# Tuning a helical minibinder against a Cytobacillus group-specific protein

The surface this binder covers on the group-specific protein from Cytobacillus is part helix and part loop. The helices supply a tryptophan and several aliphatic side chains, while a neighbouring loop carries a mix of aromatic, hydrophobic and charged residues. All structures and binding effects described here come from computer prediction, not measurement.

Target sequence: MNKGFYIMTEACPALNFFIYIQNIYGNQTKKSEHRFPYMIREYAFSQNFEDSYKEKWAETVQLVAENRFNGEKLFYNHKNFFFEGLFMDHTSFNEVYQSFKVWWQSLTGELAVTKTVDEEIRNIYRDLPESSPRKTLFVQVIYDDCFLGDLMSQPYFCIVTMEQCLHGKEKLLQFVRKSMR

Starting binder, 94 residues: SAEEIQKETELELQYILNILQFLAIVWKLKVSAGIYDEYTEQLADDVEEESEEILEFLDENSGKRISDEVFEDILERVEDVIELFNELEEIANS

Folding the sequences together gives this model.
Amino acid sequence: MNKGFYIMTEACPALNFFIYIQNIYGNQTKKSEHRFPYMIREYAFSQNFEDSYKEKWAETVQLVAENRFNGEKLFYNHKNFFFEGLFMDHTSFNEVYQSFKVWWQSLTGELAVTKTVDEEIRNIYRDLPESSPRKTLFVQVIYDDCFLGDLMSQPYFCIVTMEQCLHGKEKLLQFVRKSMR
Amino acid sequence: SAEEIQKETELELQYILNILQFLAIVWKLKVSAGIYDEYTEQLADDVEEESEEILEFLDENSGKRISDEVFEDILERVEDVIELFNELEEIANS
């Protein structure tokens, strides 16, 4: 370890499920430009969807920043968190949840998201300044932009998209350096 | 019931379409980043269009059972696309 710190890169299922839900909602309400996933059916979202989404996104970001394992716990053990305030009925929610889970656990889900960015994250590691010993920078990767929630940065914690990792090396470095203060 | 069987078929197709759609997205990102060439981007566009055509077919045939022949044709197309992406990814990583 020549720099005295470590980068931990993960693709959290809870954060990415919020992106998945956001995109279904955005496509259906025409607030976005047909983002993955393209659903066969339309789903019933609550009247307070956007306000609830913003609150739950912020809470999830905080939980993951405190302990990286909280995202998996939330997604797998506390499904109701993603239902309440976002969906009108359990049938809509269960179909959306199951379709995400099947994809996320496939070879083209979590693994593809992390594999796509691994080399680029390693490349920026060489350009980062030396820091205090025993610090870990946590980088959470989301598969698409979040337009409904705030990408709040915190000390030694940041959220980046796959596109940011592939196209914006200089911007990515600047963003990551802010998280190291 | 026939409605329950139709719904299960639609969910299976959704799972397959999610896989196809996301493979195309990752490929297009790598092309735009200069990692893969433009020929492979056209293939990813074609796969995405195929996914949209399947969705239109299902909408036009709403309430009808999907034949085993049609389902097998869709699965064959998915397998071909996955094999191509695997081959191209191996070449890109060599």
């Amino acid at each position: 370890m020549n720099k005295g710190f470590y980068i931990m890169t993960e693709a959290c299922p809870a954060l990415n499920f919020f992106i998945y839900i956001q995109n279904i909602y955005g496509n259906q309400t025409k607030k976005s430009e047909h983002r993955f996933p393209y659903m066969i059916r339309e789903y019933a979202f609550s009247q307070n969807f956007e306000d609830s989404y913003k609150e739950k996104w912020a809470e999830t970001v905080q939980l993951v920043a405190e302990n990286r394992f909280n995202g998996e716990k939330l997604f797998y053990n506390h499904k109701n968190f993603f239902f309440e305030g976002l969906f009108m009925d359990h049938t809509s929610f269960n179909e959306v949840y199951q379709s995400f889970k099947v994809w996320w656990q496939s070879l083209t889900g979590e693994l593809a998201v992390t594999k796509t960015v691994d080399e680029e994250i390693r490349n920026i590691y060489r350009d980062l300044p030396e820091s205090s010993p025993r610090k870990t920078l946590f980088v959470q990767v989301i598969y698409d932009d979040c337009f409904l929630g705030d990408l709040m940065s915190q000390p030694y914690f940041c959220i980046v998209t796959m596109e940011q990792c592939l196209h914006g090396k200089e911007k990515l470095l600047q963003f990551v350096r802010k998280s190291m203060r | 019931s026939a409605e329950e069987i139709q719904k299960e078929t639609e969910l299976e197709l959704q799972y397959i379409l999610n896989i196809l759609q996301f493979l195309a997205i990752v490929w297009k990102l790598k092309v735009s980043a200069g990692i893969y060439d433009e020929y492979t981007e056209q293939l990813a566009d074609d796969v995405e269009e195929e996914s949209e055509e399947i969705l239109e077919f299902l909408d036009e045939n709403s309430g009808k059972r999907i034949s085993d022949e049609v389902f097998e044709d869709i699965l064959e197309r998915v397998e071909d696309v996955i094999e191509l992406f695997n081959e191209l990814e191996e070449i890109a990583n060599s």

The binder's first helix makes most of the contacts. Its Q14 lies against target M39 and I40, its F22 sits among target F36, W103, V113, Y143 and M162, and its L29, S32 and A33 meet the target helix running through M162 to H167. The second binder helix touches the target loop at Y38 and I40.

Each mutant adds one mutation to the best design so far, and mutation positions always refer to the binder.

## 1. F to Y at position 22

The predicted effect of F to Y at position 22, judged against the starting design, is a large reduction in binding. The original phenylalanine, on the first helix, nestles among target F36, W103, V113, Y143 and M162. With tyrosine, the binder cannot be placed reliably on the target. A likely reason is that this largely nonpolar pocket lacks room or a hydrogen-bond partner for the added hydroxyl.

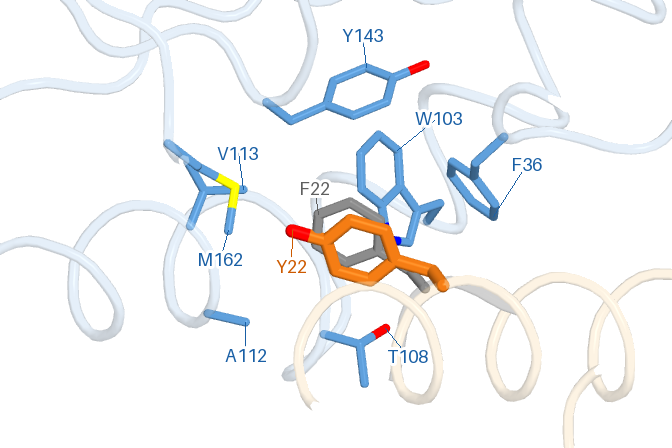
F to Y at position 22, with the old side chain in gray, the new one in orange, and target residues including F36, W103, V113 and Y143 in blue. These views use one predicted model apiece and draw its polar contacts as dashes; a bond that most other predictions lack is treated as absent in the text.

## 2. F to I at position 22

With I in place of F at position 22, predicted binding worsens sharply. Again no dependable bound arrangement emerges, so there are no new contacts to inspect. Isoleucine is hydrophobic, but it is shorter and branches next to the backbone, so it probably cannot fill the space a flat ring occupies.

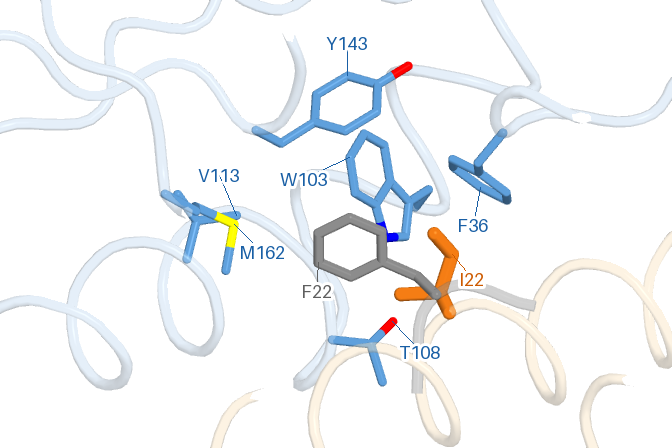
F to I at position 22, shown with target F36, W103, V113, Y143 and M162.

## 3. D to E at position 59

The binder with D to E at position 59 should bind more tightly than the starting design, according to the prediction. The aspartate, on the second helix, has no lasting contact with the target. Glutamate hydrogen-bonds to target Y38 and rests against both Y38 and I40. The charge is unchanged, which points to the reach of the extra methylene.

Elsewhere, binder E56 meets target Y38 and binder F22 meets target T108. Binder Q14 and N18 lose hydrogen bonds to the target's Y38 backbone and Y20 respectively, and binder Y15 leaves target Q98. E59 is carried forward.

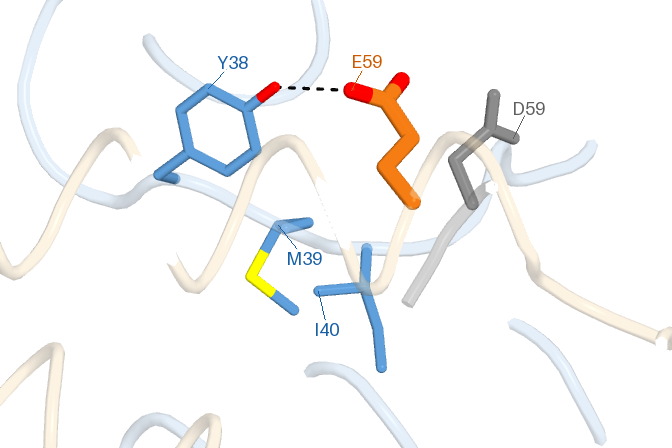
D to E at position 59, shown with target Y38, M39 and I40.

## 4. S to Q at position 32

For S to Q at position 32, the computed verdict is detrimental. Serine, late in the first helix, hydrogen-bonds to target H167, whereas glutamine finds no stable partner. The longer side chain probably overshoots a histidine that a short hydroxyl reaches comfortably. S32 stays.

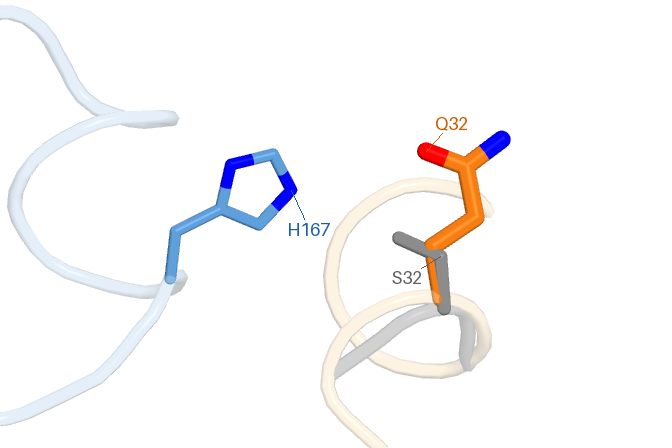
S to Q at position 32, shown with target H167.

## 5. L to R at position 23

In the modelled complex, L to R at position 23 is an affinity-neutral change. Both side chains lean on target T108 from the first helix, so arginine's aliphatic stem may stand in for leucine. Binder V26 also picks up target T116, but it does that in the weaker mutant 4 too, so the contact says little alone. L23 is kept.

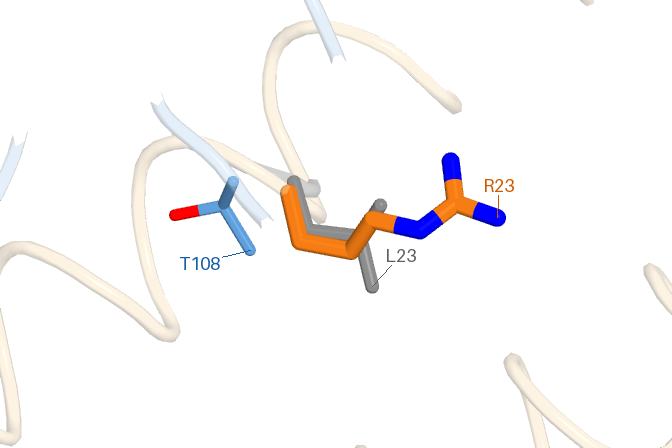
L to R at position 23, shown with target T108.

## 6. I to P at position 19

The expected effect of I to P at position 19 is a reduction in binding. In the best design so far, this first-helix isoleucine touches target W103, S106 and T108, and its backbone hydrogen-bonds to T108. Proline keeps all of that except S106, while binder F22 loses its contact with T108. Proline has no amide hydrogen to donate within a helix, so it may distort the segment that presents F22.

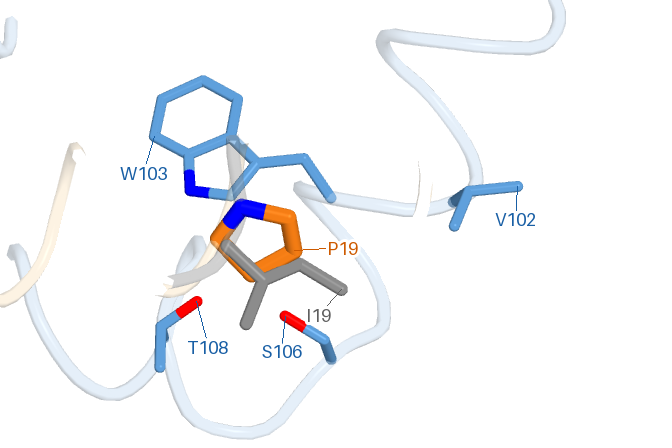
I to P at position 19, shown with target V102, W103, S106 and T108.

## 7. I to Y at position 19

The binder with I to Y at position 19 is predicted to bind far less tightly than the best design so far. Tyrosine still reaches target W103 and T108, but gives up S106 and the backbone hydrogen bond. Farther away, the salt bridge from binder K7 to target E95 disappears, as does the contact of binder I25 with target F36. Losses so widely spaced suggest that the rigid, bulky ring nudges the whole helix.

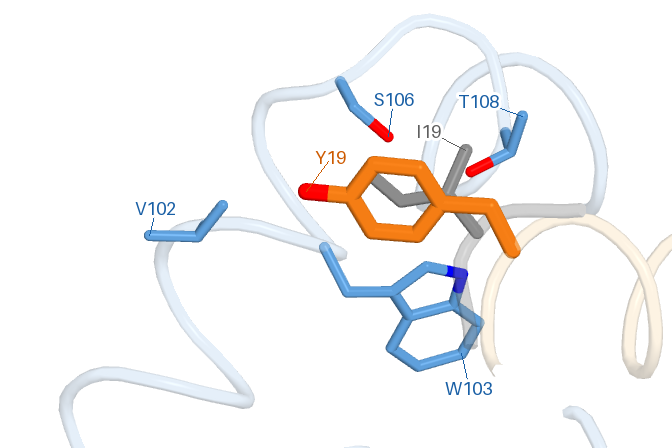
I to Y at position 19, shown with target V102, W103, S106 and T108.

## 8. F to A at position 22

The prediction for F to A at position 22 comes out detrimental. Alanine remains against target F36 and W103 but cannot reach T108, V113, Y143 or M162, presumably leaving the pocket partly empty. The penalty is milder than tyrosine or isoleucine incurs in the starting design, so a gap may be easier to tolerate than an ill-fitting shape.

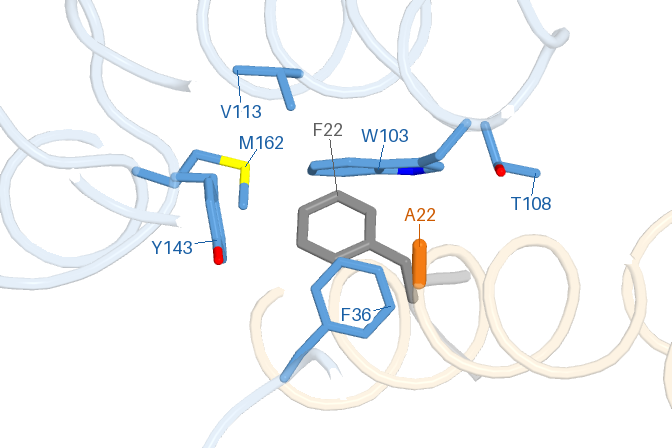
F to A at position 22, shown with target F36, W103, T108, V113, Y143 and M162.

## 9. F to D at position 22

F to D at position 22 is modelled as a strongly affinity-reducing change. Where phenylalanine sits snugly in the pocket, the aspartate mutant has no trustworthy placement at all. Burying a carboxylate among nonpolar side chains means stripping off its water with little in return, which plausibly adds to the cost of losing the ring.

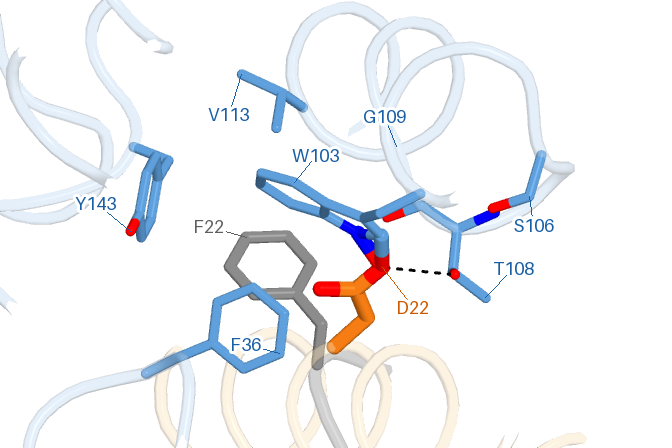
F to D at position 22, shown with target F36, W103, V113 and Y143.

## 10. L to K at position 29

L to K at position 29 leaves predicted affinity about where it is. Leucine, on the first helix, lies against target M162, E163 and L166, and lysine exchanges that packing for a salt bridge with E163. Binder S32 also loses its hydrogen bond to target H167, and binder E56 leaves target Y38. The new charge pair seems to offset these losses and no more, so L29 stays.

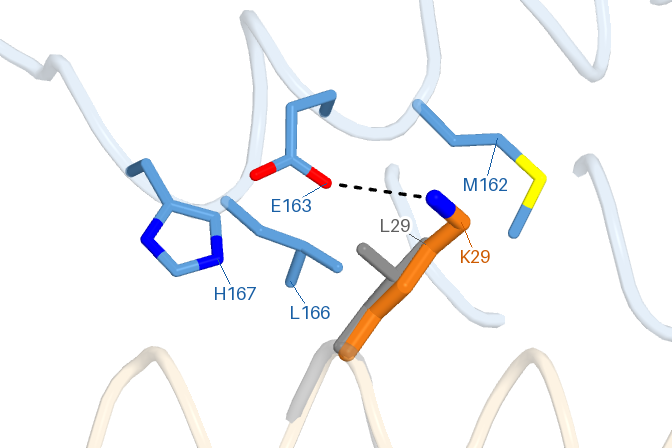
L to K at position 29, shown with target M162, E163, L166 and H167.

## 11. I to R at position 19

The computed effect of I to R at position 19 is an improvement in binding. Arginine keeps the packing against target T108 but drops W103, S106 and the backbone hydrogen bond, and binder F22 loses T108. In return, binder Q21 gains a hydrogen bond to the backbone of target Y38, and binder V26 meets target T116.

The local contacts do not explain the gain. Arginine favors helices, unlike proline, and is more flexible than tyrosine, so it may let the helix settle better against the loop. R19 is carried forward with E59.

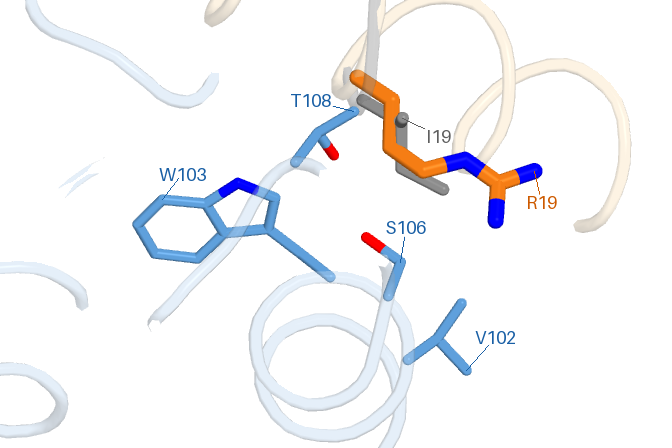
I to R at position 19, shown with target V102, W103, S106 and T108.

## 12. L to I at position 29

Predicted binding worsens greatly with L to I at position 29. Leucine now contacts target M162 and E163, while isoleucine reaches only L166. Binder Q21 loses its bond to the target Y38 backbone and binder K30 leaves target T116, although binder E52 gains packing and a hydrogen bond with target H34.

Since lysine is tolerated here in mutant 10, hydrophobicity is unlikely to be the deciding property. Branching next to the backbone, or losing touch with E163, fits both results better.

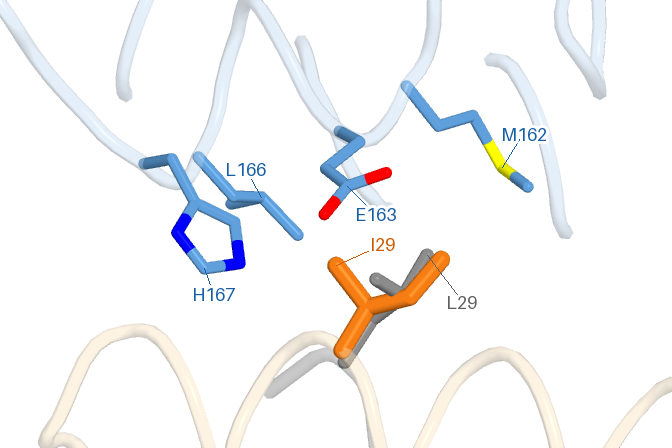
L to I at position 29, shown with target M162, E163, L166 and H167.

## 13. L to K at position 55

The binder with L to K at position 55 is expected to bind about as tightly as the best design so far. Leucine, on the second helix, rests on target Y38. Lysine instead hydrogen-bonds to that residue's backbone and lies along target I40. Binder Q21, I25 and E48 gain contacts with Y38, but binder Q14 loses its hold on target M39 and I40. It looks like an even trade along the loop, and L55 is kept.

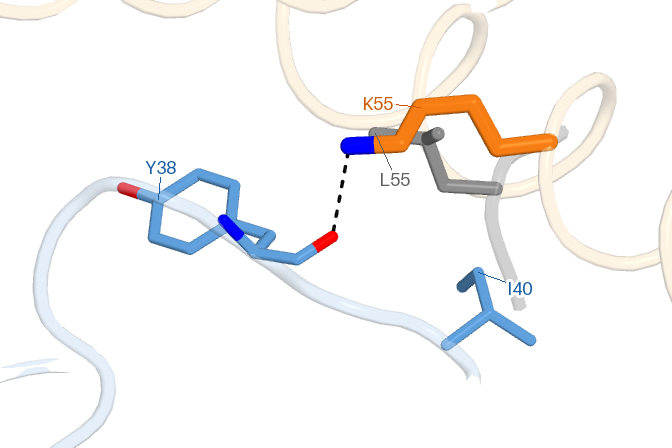
L to K at position 55, shown with target Y38 and I40.

## 14. F to Y at position 22, alongside R19 and E59

For F to Y at position 22 in this newer background, the predicted verdict is severely detrimental. This time tyrosine does sit among target F36, W103, V113 and Y143, but it loses M162. Binder N18 and Q21 both lose hydrogen bonds to the target Y38 backbone. Making room for the hydroxyl may pull these neighbours out of alignment with the loop.

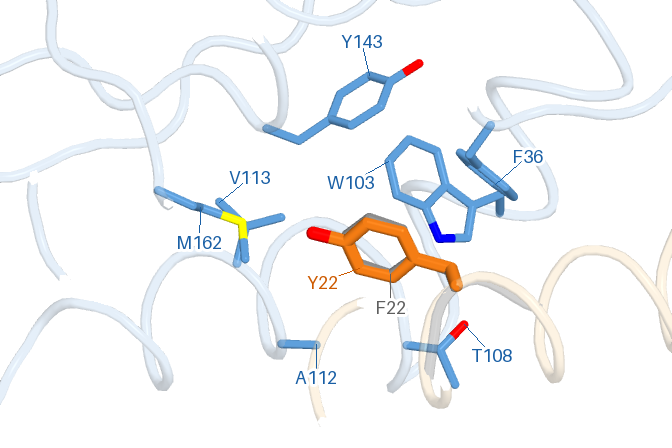
F to Y at position 22, shown with target F36, W103, V113, Y143 and M162.

## 15. F to M at position 22

In the modelled complex, F to M at position 22 is an affinity-reducing change. Methionine retains target F36, W103 and Y143 but misses V113 and M162. Binder Q21 also loses both target F36 and its bond to the Y38 backbone. A flexible nonpolar chain appears to be only a partial substitute for the ring, so F22 stays.

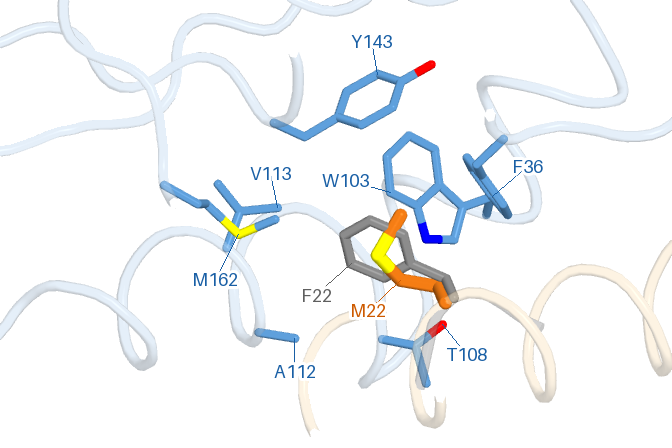
F to M at position 22, shown with target F36, W103, V113, Y143 and M162.

## 16. A to S at position 33

The predicted effect of A to S at position 33 is a large drop in binding. Alanine, near the end of the first helix, sits against target L166, while serine only grazes L166 and H167. The bond from binder Q21 to the target Y38 backbone goes too. A hydroxyl probably suits the leucine surface poorly, and serine is a weaker helix former, though the contacts hardly account for so large a penalty.

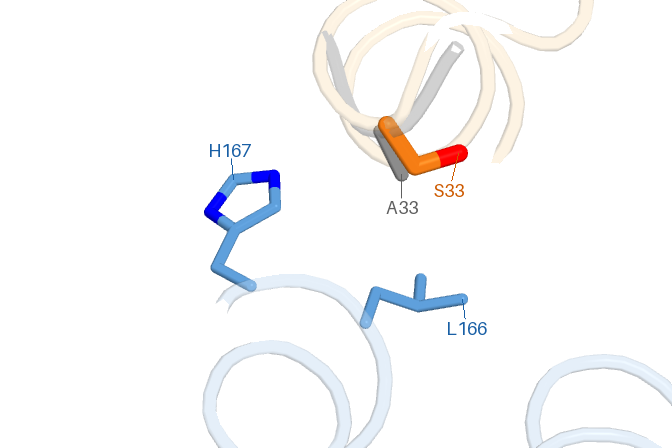
A to S at position 33, shown with target L166 and H167.

## 17. E to I at position 52

With E to I at position 52, predicted binding improves. In the best design so far, this second-helix glutamate has no consistent target partner. Isoleucine settles against target H34, while binder N18 loses contact with target F36. A compact nonpolar side chain plausibly covers the histidine ring better than a mobile, hydrated carboxylate does. I52 is kept.

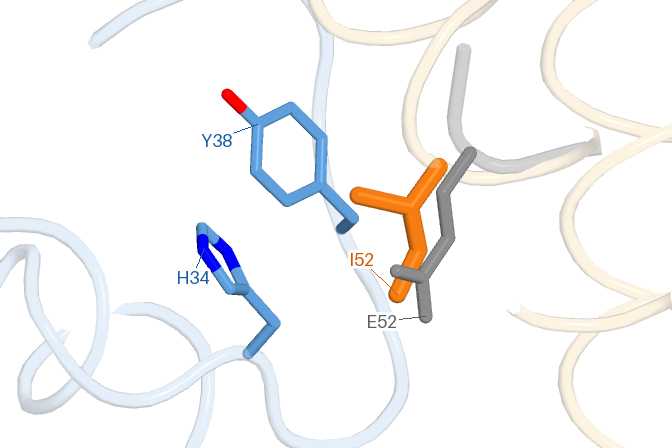
E to I at position 52, shown with target H34 and Y38.

## The resulting design

The best design overall combines I to R at position 19, E to I at position 52 and D to E at position 59. It is predicted to bind far better than the start, and its interface is modelled with confidence.

Final sequence: SAEEIQKETELELQYILNRLQFLAIVWKLKVSAGIYDEYTEQLADDVEEESIEILEFLEENSGKRISDEVFEDILERVEDVIELFNELEEIANS

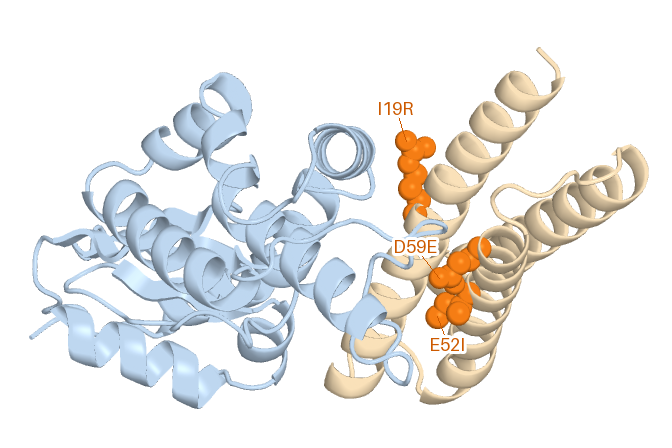
The whole final complex, with the target in pale blue, the binder in pale orange and the side chains that differ from the start as orange spheres.

## What this target wants from a binder

The predictions favor a first helix anchored by phenylalanine at position 22, in the pocket formed by target F36, W103, V113, Y143 and M162. Farther along they favor small side chains, with serine at 32 bonding to target H167 and alanine at 33 against target L166. Arginine is the best residue tried at 19. Leucine and arginine fare alike at 23, as do leucine and lysine at 29.

Along the target loop, the favored design uses binder Q14, N18 and Q21 to hydrogen-bond to the backbone, though none of these is mutated here. On the second helix, the predictions prefer nonpolar isoleucine at 52 against target H34, and glutamate at 59, long enough to reach target Y38 and I40. Position 55 accepts leucine or lysine.

By the same predictions, avoid replacing F22, even with tyrosine or another hydrophobic residue. Also avoid proline or tyrosine at 19, beta-branched isoleucine at 29, the longer glutamine at 32 and a polar serine at 33.